# Design review: a nanobody against an Emticicia Crp/Fnr regulator

The target was a Crp/Fnr family transcriptional regulator from Emticicia, possibly just one domain of the protein. The binder was a 121-residue nanobody.

Target sequence: MLPEYENYLQFILKLSPLSQESINALVPFLHQRTFSRKDFLVLQGNVSDELHFIISGSVREYFEDANANEINTWFGFENAIAISTHSFFSQKPSLTHIQALEDTRTIVLKYDDIQQLYGRFHEIERLGRIITEQYLVQIEEMKIILQTLTARQRYQYLLQHKPEFVQRIPLKYLASFLGIKLETLSRVRGQKD

Starting nanobody: QVQLVESGGGLVQAGGSLRLSCAASGFTFNILTMAWYRQAPGKEREWVAAIYVASGITRYADSVKGRFTISRDNAKNTVYLQMNSLKPEDTAVYYCNVLVLPFFFNPFDYWGQGTQVTVSA

Predicted complex (target, then binder):
């Protein structure tokens, strides 16, 4: 078994228990992909049937607003699952792009393969449900953060909980993700702790 | 700020029991999984037991099945490891581990400082 698949399996076992039977059924469907910086994992307007576990590297998810401004909605690093949620689950054209921010390697699962596994293995379907429930919770928390915290509080929240966002993501992208102007974030970041 | 406070380690004779605890505080996201790992001198850190918070399901390494029990106090975010029928081979530093998922699939692990368990023959 490839070391990357072993790391993937060890990680998903942290999320939900899987029997050896379930693991053995999953492994044949795993594929590896590589992306250079600025390559797209998902293009807006295309149907996405791929789920990407990030082995190494980083990605951003974004869309363009009416004025062609890029609005970042999510960032993913190692051990994150990159997925165009709307497109993947509805099989309609993606509302967003997912783009590599650096050289990125992923383990890929296809939508149809995951649906087949869900139909056969309760443990794999439970894993999918747990992941989806955690995604929903985090979206709600981010929505509240954007609606209730000051610029300084939003930035401090990132420093406390996701320091790699501050370290690895250009300030411009981070500002759009937090829903504040770049100038505001630059001023807050320039203040000492 | 996030803190993991471990306690309950010590010296015990073979066949004896110890109960480890790890109090988790300062988390602003839901905890997904709480686990115990151990590292014996000269060996790699190894997984011992886990509890999956949402389901309540527990899992154990084969070497400890039937002897160790992991449990959780939901109200206090505290995880316990009840270790019975201890063997000299269980001698190790035991580490608490907590997995959170604070921004959609950007998981993060927290580790305690470890507590020493020594089992004498």
């Amino acid at each position: 078994m490839l070391p990357e698949y072993e790391n993937y399996l060890q990680f998903i076992l942290k999320l939900s228990p899987l029997s050896q039977e379930s693991i053995n059924a999953l492994v044949p469907f795993l594929h590896q992909r590589t992306f250079s910086r600025k390559d797209f994992l998902v293009l807006q307007g295309n149907v996405s049937d791929e789920l990407h576990f990030i082995i190494s590297g980083s990605v951003r998810e974004y869309f363009e607003d009416a004025n062609a401004n890029e609005i970042n909605t999510w960032f993913g690093f190692e051990n994150a699952i990159a997925i165009s949620t709307h497109s993947f689950f509805s099989q309609k054209p993606s509302l967003t792009h997912i783009q590599a921010l650096e050289d990125t390697r992923t383990i890929v699962l296809k939508y149809d393969d995951i649906q087949q596994l869900y139909g056969r293995f309760h443990e794999i379907e439970r894993l999918g449900r747990i992941i989806t429930e955690q995604y929903l919770v985090q979206i709600e928390e981010m929505k509240i953060i954007l609606q209730t915290l000051t610029a300084r509080q939003r930035y401090q929240y990132l420093l406390q909980h996701k320091p790699e966002f501050v370290q690895r993501i250009p300030l411009k992208y981070l500002a759009s993700f937090l829903g504040i102007k770049l100038e505001t974030l630059s001023r807050v970041r320039g203040q000492k702790d | 700020q996030v803190q993991l406070v471990e306690s309950g380690g010590g010296l015990v004779q073979a066949g004896g029991s110890l109960r480890l605890s790890c109090a988790a505080s300062g988390f602003t996201f839901n905890i997904l999984t709480m686990a115990w790992y151990r590292q014996a001198p000269g060996k790699e850190r190894e997984w011992v037991a886990a509890i999956y918070v949402a389901s309540g399901i527990t899992r154990y390494a084969d070497s400890v099945k039937g002897r160790f029990t992991i449990s959780r106090d939901n109200a206090k975010n505290t995880v316990y490891l009840q270790m019975n029928s201890l063997k000299p081979e269980d001698t190790a530093v035991y580490y608490c581990n907590v997995l959170v998922l604070p921004f959609f699939f950007n998981p993060f692990d927290y580790w305690g400082q470890g507590t020493q368990v020594t089992v004498s023959a």

The site combined several target helices, a strand region from Trp74 to Ile81, and loop residues such as Pro17 and Lys162. The starting nanobody reached it with all three CDR loops, chiefly CDR3. Residues are numbered sequentially along each chain, not by an antibody scheme.

However plausible they look, all structures and binding effects here were computed, and none was measured. Each mutant was built on the best design so far, called the working design, and compared with it. All changes were in the nanobody.

## 1. Pro107 to Ser and Asp109 to Asn

Changing Pro107 to Ser and Asp109 to Asn in CDR3 made the binder inferior to the starting design in predicted binding. Pro107 had rested against the target's Phe11 and Asn79, and Asp109 had formed a salt bridge with its Lys14. Serine offers less nonpolar surface and asparagine has no charge, so either could have contributed. The mutant could not be placed reliably on the target and was dropped.

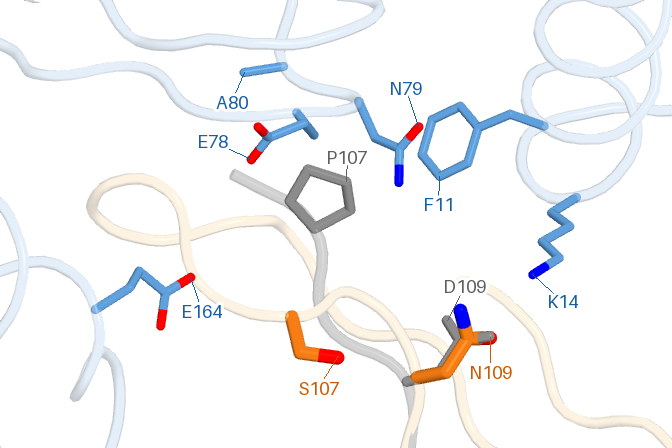
Pro107 to Ser and Asp109 to Asn, overlaid on the earlier pose near target Phe11, Lys14 and Asn79, with old side chains gray, new ones orange and target residues blue. Here and below, any dashes link polar atoms that lie close in one sampled model; the discussion ignores those that don't recur across predictions.

## 2. Ser55 to Thr

With Ser55 changed to Thr in CDR2, predicted affinity went up. Serine had made no consistent contact, whereas threonine, larger by a methyl group, grazed the target's Arg126, Arg129 and Ile130. Meanwhile the binder's Phe104 lost a backbone hydrogen bond to target Gln138, and Phe105 lost contact with target Ile81 and Ile131. The contacts therefore did not readily explain the gain. This mutant became the working design.

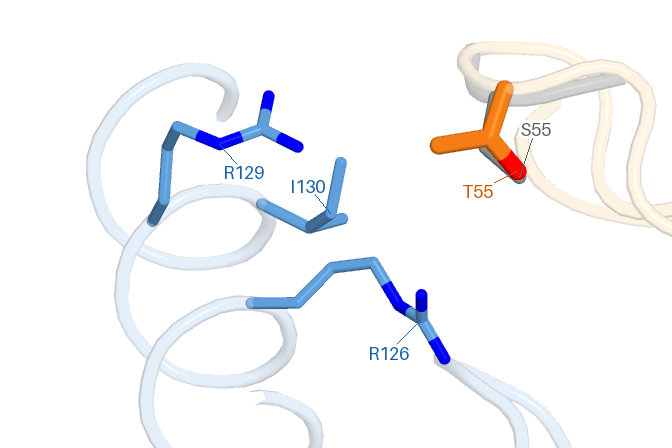
Ser55 to Thr beside target Arg126, Arg129 and Ile130.

## 3. Phe104 to Leu and Pro107 to Arg

The mutant changing Phe104 to Leu and Pro107 to Arg was set against the working design, and its computed binding was far inferior. Phe104 had sat among the target's Trp74, Met142, Phe165 and Phe177, and Pro107 beside its Phe11, Asn79 and Ala80. Leucine may have underfilled the first, largely aromatic patch, while arginine brought charge to the second. No dependable complex emerged, and neither change was kept.

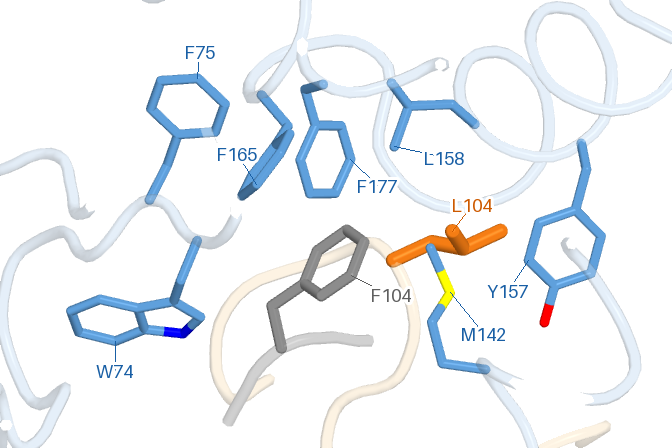
Phe104 to Leu, overlaid on the earlier pose among target Trp74, Met142, Phe165 and Phe177.

## 4. Asn106 to Gln

Changing Asn106 to Gln left the binder's modelled hold on the target much looser. This CDR3 asparagine had hydrogen-bonded to the backbone of target Phe75 and Phe77. Glutamine carries the same amide one carbon farther out, a reach that this version of the loop may not have accommodated. The mutant's position on the target was uncertain, and the working design stood.

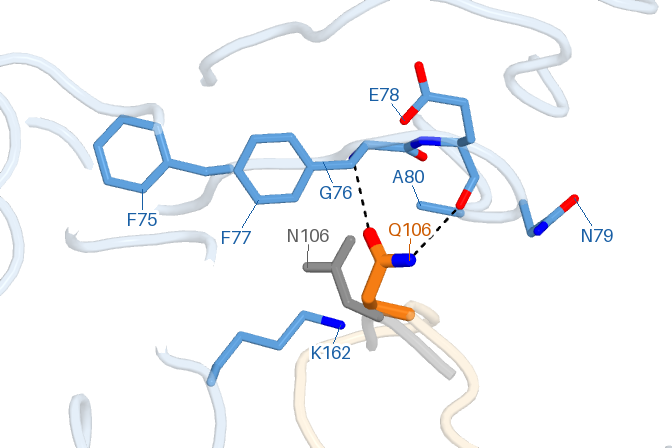
Asn106 to Gln near target Phe75, Gly76 and Phe77.

## 5. Leu99 to Asp, Pro102 to Leu, Phe105 to His and Asn106 to Leu

Given Leu99 to Asp, Pro102 to Leu, Phe105 to His and Asn106 to Leu, the mutant was expected to fall far short of the working design. Leu99 had leaned on target Lys14, Pro102 had brushed Gln138 and Lys162, and Phe105 had lain against Tyr135 and Gln138. The changes made two hydrophobic contact residues more polar and removed the amide that bonded to the target's backbone. With no credible pose, their effects could not be separated, and all were discarded.

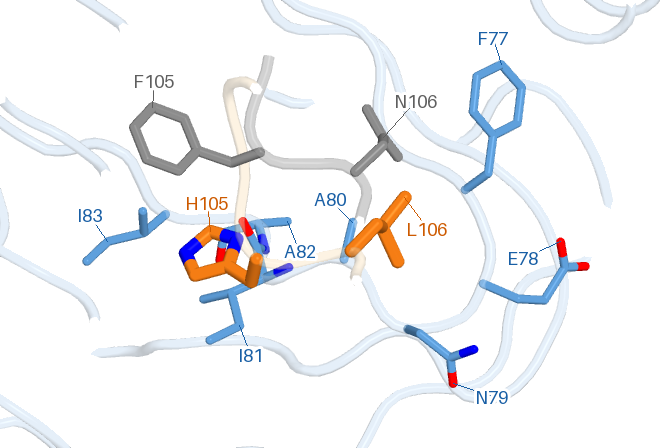
Phe105 to His and Asn106 to Leu, overlaid on the earlier pose along target Phe77 to Ile83.

## 6. Leu32 to Ile, Tyr52 to Ala, Leu99 to Phe and Phe104 to Trp

When Leu32 was changed to Ile, Tyr52 to Ala, Leu99 to Phe and Phe104 to Trp, the binder was predicted to bind far worse. Leu32 in CDR1 had touched target Gln134, and Leu99 target Lys14. Tyr52 in CDR2 had covered target Lys14 to Pro17 and hydrogen-bonded to the Leu13 backbone, a reach alanine lacks. Tryptophan may also have crowded the patch that held Phe104. No trustworthy structure was available to test these ideas, and the set was dropped.

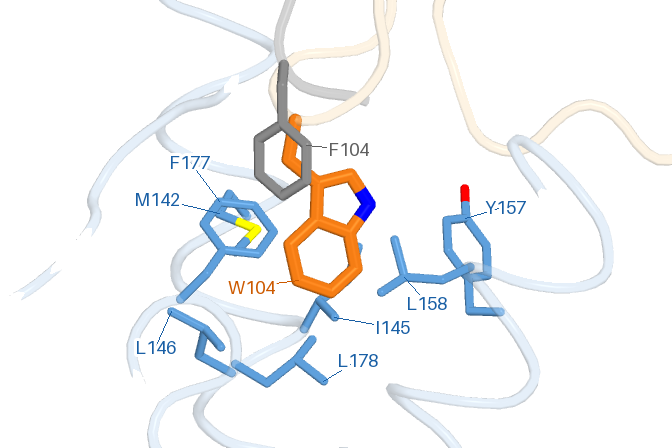
Phe104 to Trp near target Met142, Tyr157, Leu158 and Phe177.

## 7. Asp109 to His

Changing Asp109 to His made the binder far inferior to the working design in predicted binding, with no well-defined pose. Histidine cannot supply the negative charge that had paired with target Lys14. This isolated change suggested that the salt bridge mattered, in agreement with mutant 1. Asp109 stayed.

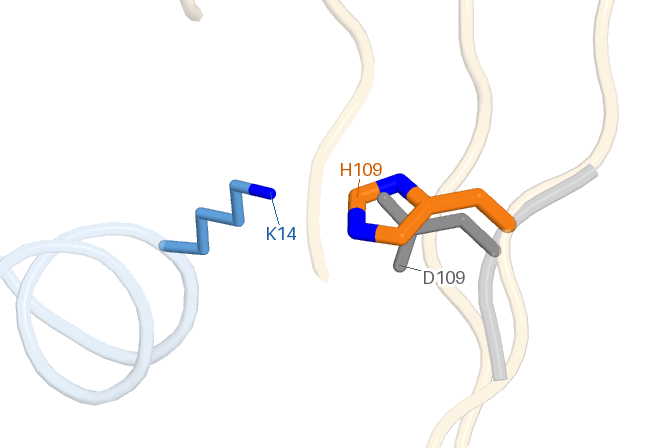
Asp109 to His beside target Lys14.

## 8. Asn106 to Gln and Pro107 to Phe

Predicted affinity rose for the mutant changing Asn106 to Gln and Pro107 to Phe. Gln106 hydrogen-bonded to the backbone of target Phe77 and Glu78, where asparagine had used Phe75 and Phe77. Phe107 kept proline's contact with target Phe11 and Asn79, reached Leu15 and Ile81, and formed a backbone-to-backbone hydrogen bond with Asn79, which proline, lacking an NH, could not have donated. Nearby, the binder's Phe103 traded target Tyr157 and Leu158 for Trp74.

Gln106 alone had fared badly in mutant 4, so Phe107 made the difference here, perhaps by reseating the loop as well as covering hydrophobic surface. Phe107 was never tried alone. Both changes entered the working design.

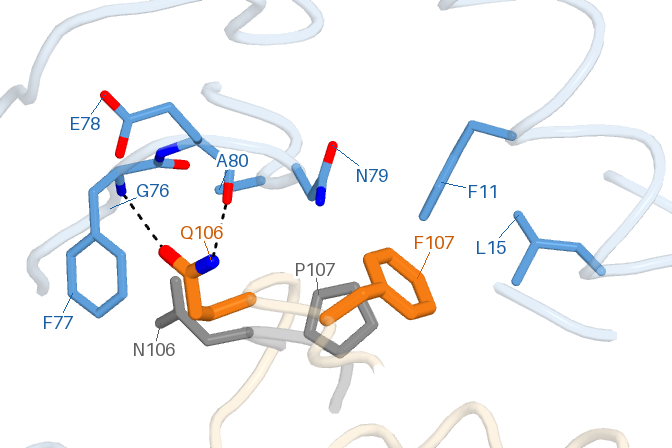
Asn106 to Gln and Pro107 to Phe with target Phe11, Leu15, Phe77, Glu78 and Asn79.

## 9. Thr33 to Gln, Phe103 to Ile, Gln106 to Glu and Phe108 to Gly

The mutant combining Thr33 to Gln, Phe103 to Ile, Gln106 to Glu and Phe108 to Gly proved far inferior in computed binding. Thr33 in CDR1 had hydrogen-bonded to the target's Lys14 backbone, Phe103 had nestled among its Trp74, Lys162, Phe165 and Phe177, and Phe108 had met its Phe77 and Glu164. Glutamate at 106 cannot donate hydrogen bonds as glutamine does and might be repelled by target Glu78, while glycine removed a whole ring. These remained guesses without a settled pose, and the mutant was set aside.

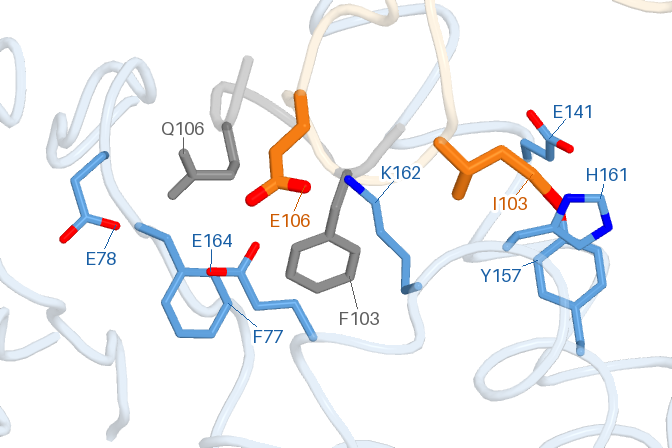
Phe103 to Ile and Gln106 to Glu with target Phe77, Glu78, Tyr157 and Lys162.

## 10. Leu99 to Phe

Changing Leu99 to Phe tightened the binder's predicted hold. Both side chains touched target Phe11, Lys14 and Leu15, so the larger ring probably filled the same hydrophobic surface more fully. The binder's Phe103 also gained contact with target Met142 and lost its backbone hydrogen bond to Gln138. Phe99 was carried forward, although it had been part of the discarded mutant 6.

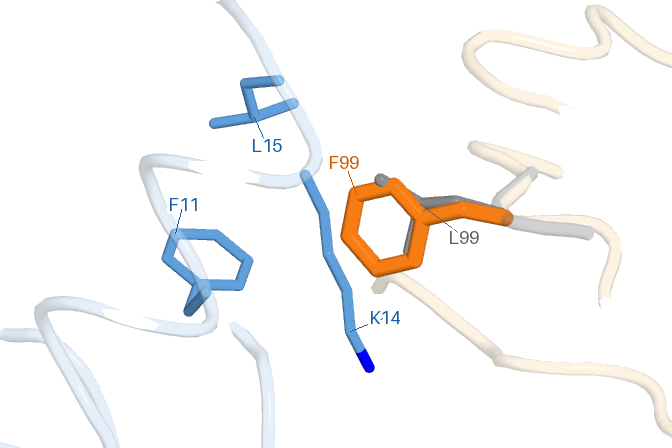
Leu99 to Phe against target Phe11, Lys14 and Leu15.

## 11. Phe99 to Tyr and Phe105 to Met

Given Phe99 to Tyr and Phe105 to Met, binding was expected to fall well below that of the working design. Tyr99 kept the same target neighbours. Met105 retained the backbone hydrogen bond to target Ile81 and contact with Ile81, Ile131 and Tyr135, but no longer reached Ile83 or Thr85. The binder's Phe108 also lost target Phe77. Poorer filling at 105 or an unwelcome hydroxyl at 99 may have contributed, though these modest shifts hardly explained so large a drop. Both phenylalanines stayed.

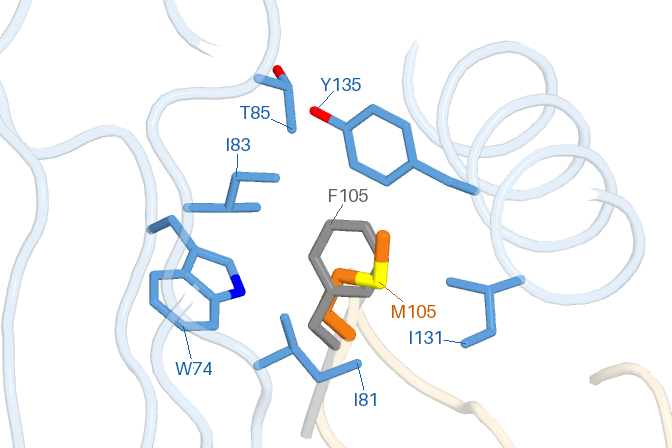
Phe105 to Met among target Ile81, Ile83, Thr85, Ile131 and Tyr135.

## 12. Tyr52 to Met and Pro102 to Val

With Tyr52 changed to Met and Pro102 to Val, the binder was predicted to bind much worse. Methionine lacks both the ring that had covered target Lys14 to Pro17 and a hydroxyl for bonding to the Leu13 backbone. Pro102 had made a backbone hydrogen bond to target Lys162, and valine may have altered the loop there. The mutant found no convincing placement, and neither change was adopted.

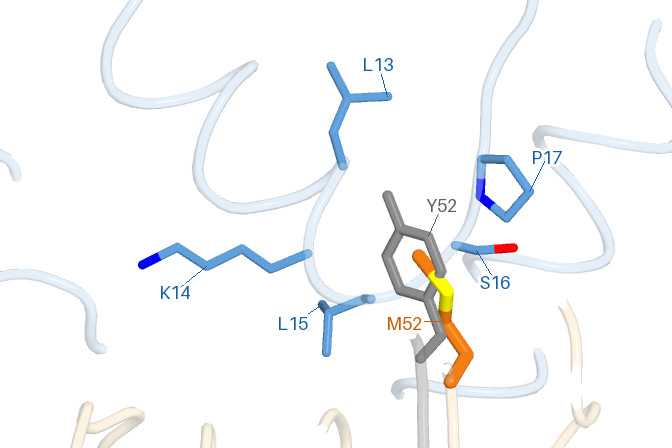
Tyr52 to Met beside target Leu13 to Pro17.

## 13. Phe103 to Lys, Phe104 to Trp, Phe105 to Leu and Phe107 to Gly

Changing Phe103 to Lys, Phe104 to Trp, Phe105 to Leu and Phe107 to Gly made the binder far inferior in predicted binding. These rings had formed a broad hydrophobic face, meeting target Met142 and Phe177 (from 103), Trp74 and Tyr135 (104), Ile81 and Ile131 (105), and Phe11 and Leu15 (107). Adding charge, bulk and gaps together probably spoiled that fit. The complex could not be modelled with confidence, and the working design remained.

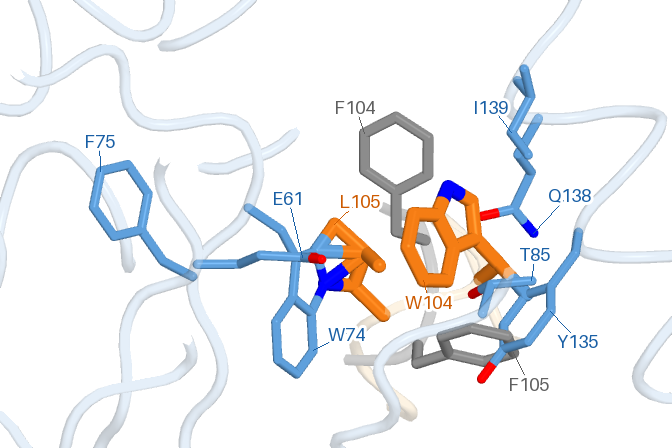
Phe104 to Trp and Phe105 to Leu near target Trp74, Thr85, Tyr135 and Gln138.

## 14. Thr33 to Gln, Leu101 to Val, Pro102 to Asp and Phe108 to Tyr

Predicted affinity went up with Thr33 to Gln, Leu101 to Val, Pro102 to Asp and Phe108 to Tyr. Asp102 replaced proline's backbone hydrogen bond to target Lys162 with a salt bridge, a plausible but unisolated source of the gain. The other positions gave up contacts: Gln33 touched target Lys14 without threonine's hydrogen bond, Val101 only skimmed Gln134 and Gln138, and Tyr108 left Phe77 and Glu164 to brush Lys162. The binder's Phe103 shifted from target Phe165 and Phe177 toward Tyr157, and backbone hydrogen bonds returned from Phe103 to target Gln138 and from Phe104 to target Trp74. All four changes were kept.

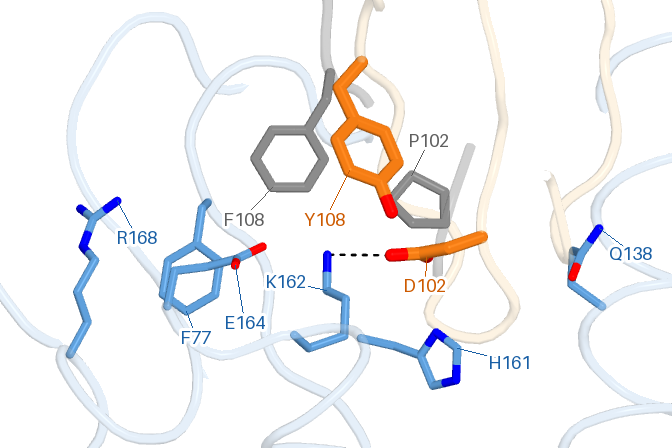
Phe108 to Tyr and Pro102 to Asp near target Phe77, Lys162 and Glu164.

## 15. Ala54 to Pro and Phe103 to Ile

The mutant changing Ala54 to Pro and Phe103 to Ile was superior to the working design in computed binding. In CDR2, Pro54 met target Ile130, where alanine had made no lasting contact. Ile103 kept the backbone hydrogen bond to target Gln138 and contact with Met142 and Tyr157, exchanging Ile145 for Glu141. The binder's Tyr108 gained a hydrogen bond to target Glu164, although its Arg59 came near the like-charged target Arg126. Added nonpolar contact may have helped, but neither change could be credited alone. Both were kept.

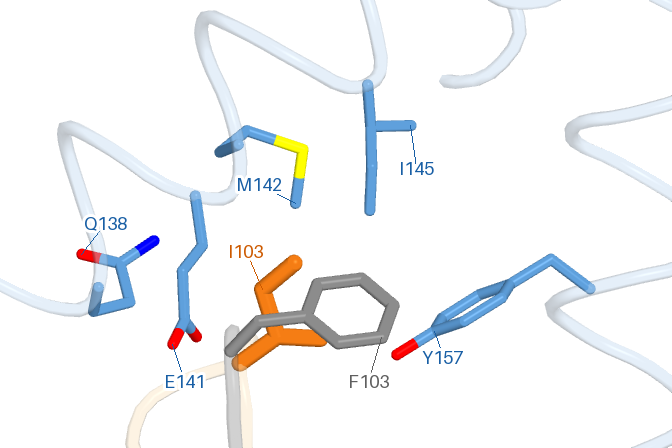
Phe103 to Ile among target Gln138, Glu141, Met142, Ile145 and Tyr157.

## The resulting design

Mutant 15 was the best design overall, with a confidently modelled interface and far better predicted binding than the start. It carried Gln33, Pro54, Thr55, Phe99, Val101, Asp102, Ile103, Gln106, Phe107 and Tyr108.

Final nanobody: QVQLVESGGGLVQAGGSLRLSCAASGFTFNILQMAWYRQAPGKEREWVAAIYVPTGITRYADSVKGRFTISRDNAKNTVYLQMNSLKPEDTAVYYCNVFVVDIFFQFYDYWGQGTQVTVSA

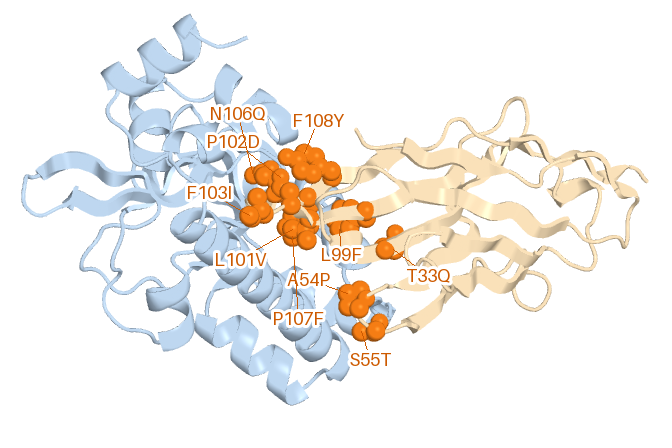
The whole final complex, with the target pale blue, the binder pale orange and side chains differing from the start as orange spheres.

## What the predictions favored

The predictions favored a hydrophobic CDR3 flanked by acidic residues. Binder Phe99 and Phe107 covered target Phe11 and Leu15, Phe104 sat against Met142, Phe165 and Phe177, and Phe105 lay along Gln134, Tyr135 and Gln138. Position 103 accepted isoleucine as well as phenylalanine. Asp109 paired with target Lys14, and Asp102 with target Lys162. Position 106 suited an amide that could bond to the target backbone around Phe77, with glutamine favored only alongside Phe107. In CDR2, Tyr52 covered target Leu13 to Pro17, with Pro54 and Thr55 favored near Ile130.

The clearest things to avoid were losing the charge at 109 and lengthening Asn106 while Pro107 remained. Every mutant that replaced Tyr52, Phe104 or Phe105, or put charge at 99, 103, 106 or 107, was also predicted to bind far worse, though always in company with other changes. Such combinations were weak evidence against any one change: Gln33, Phe99 and Ile103 each appeared in a discarded mutant before joining the final design.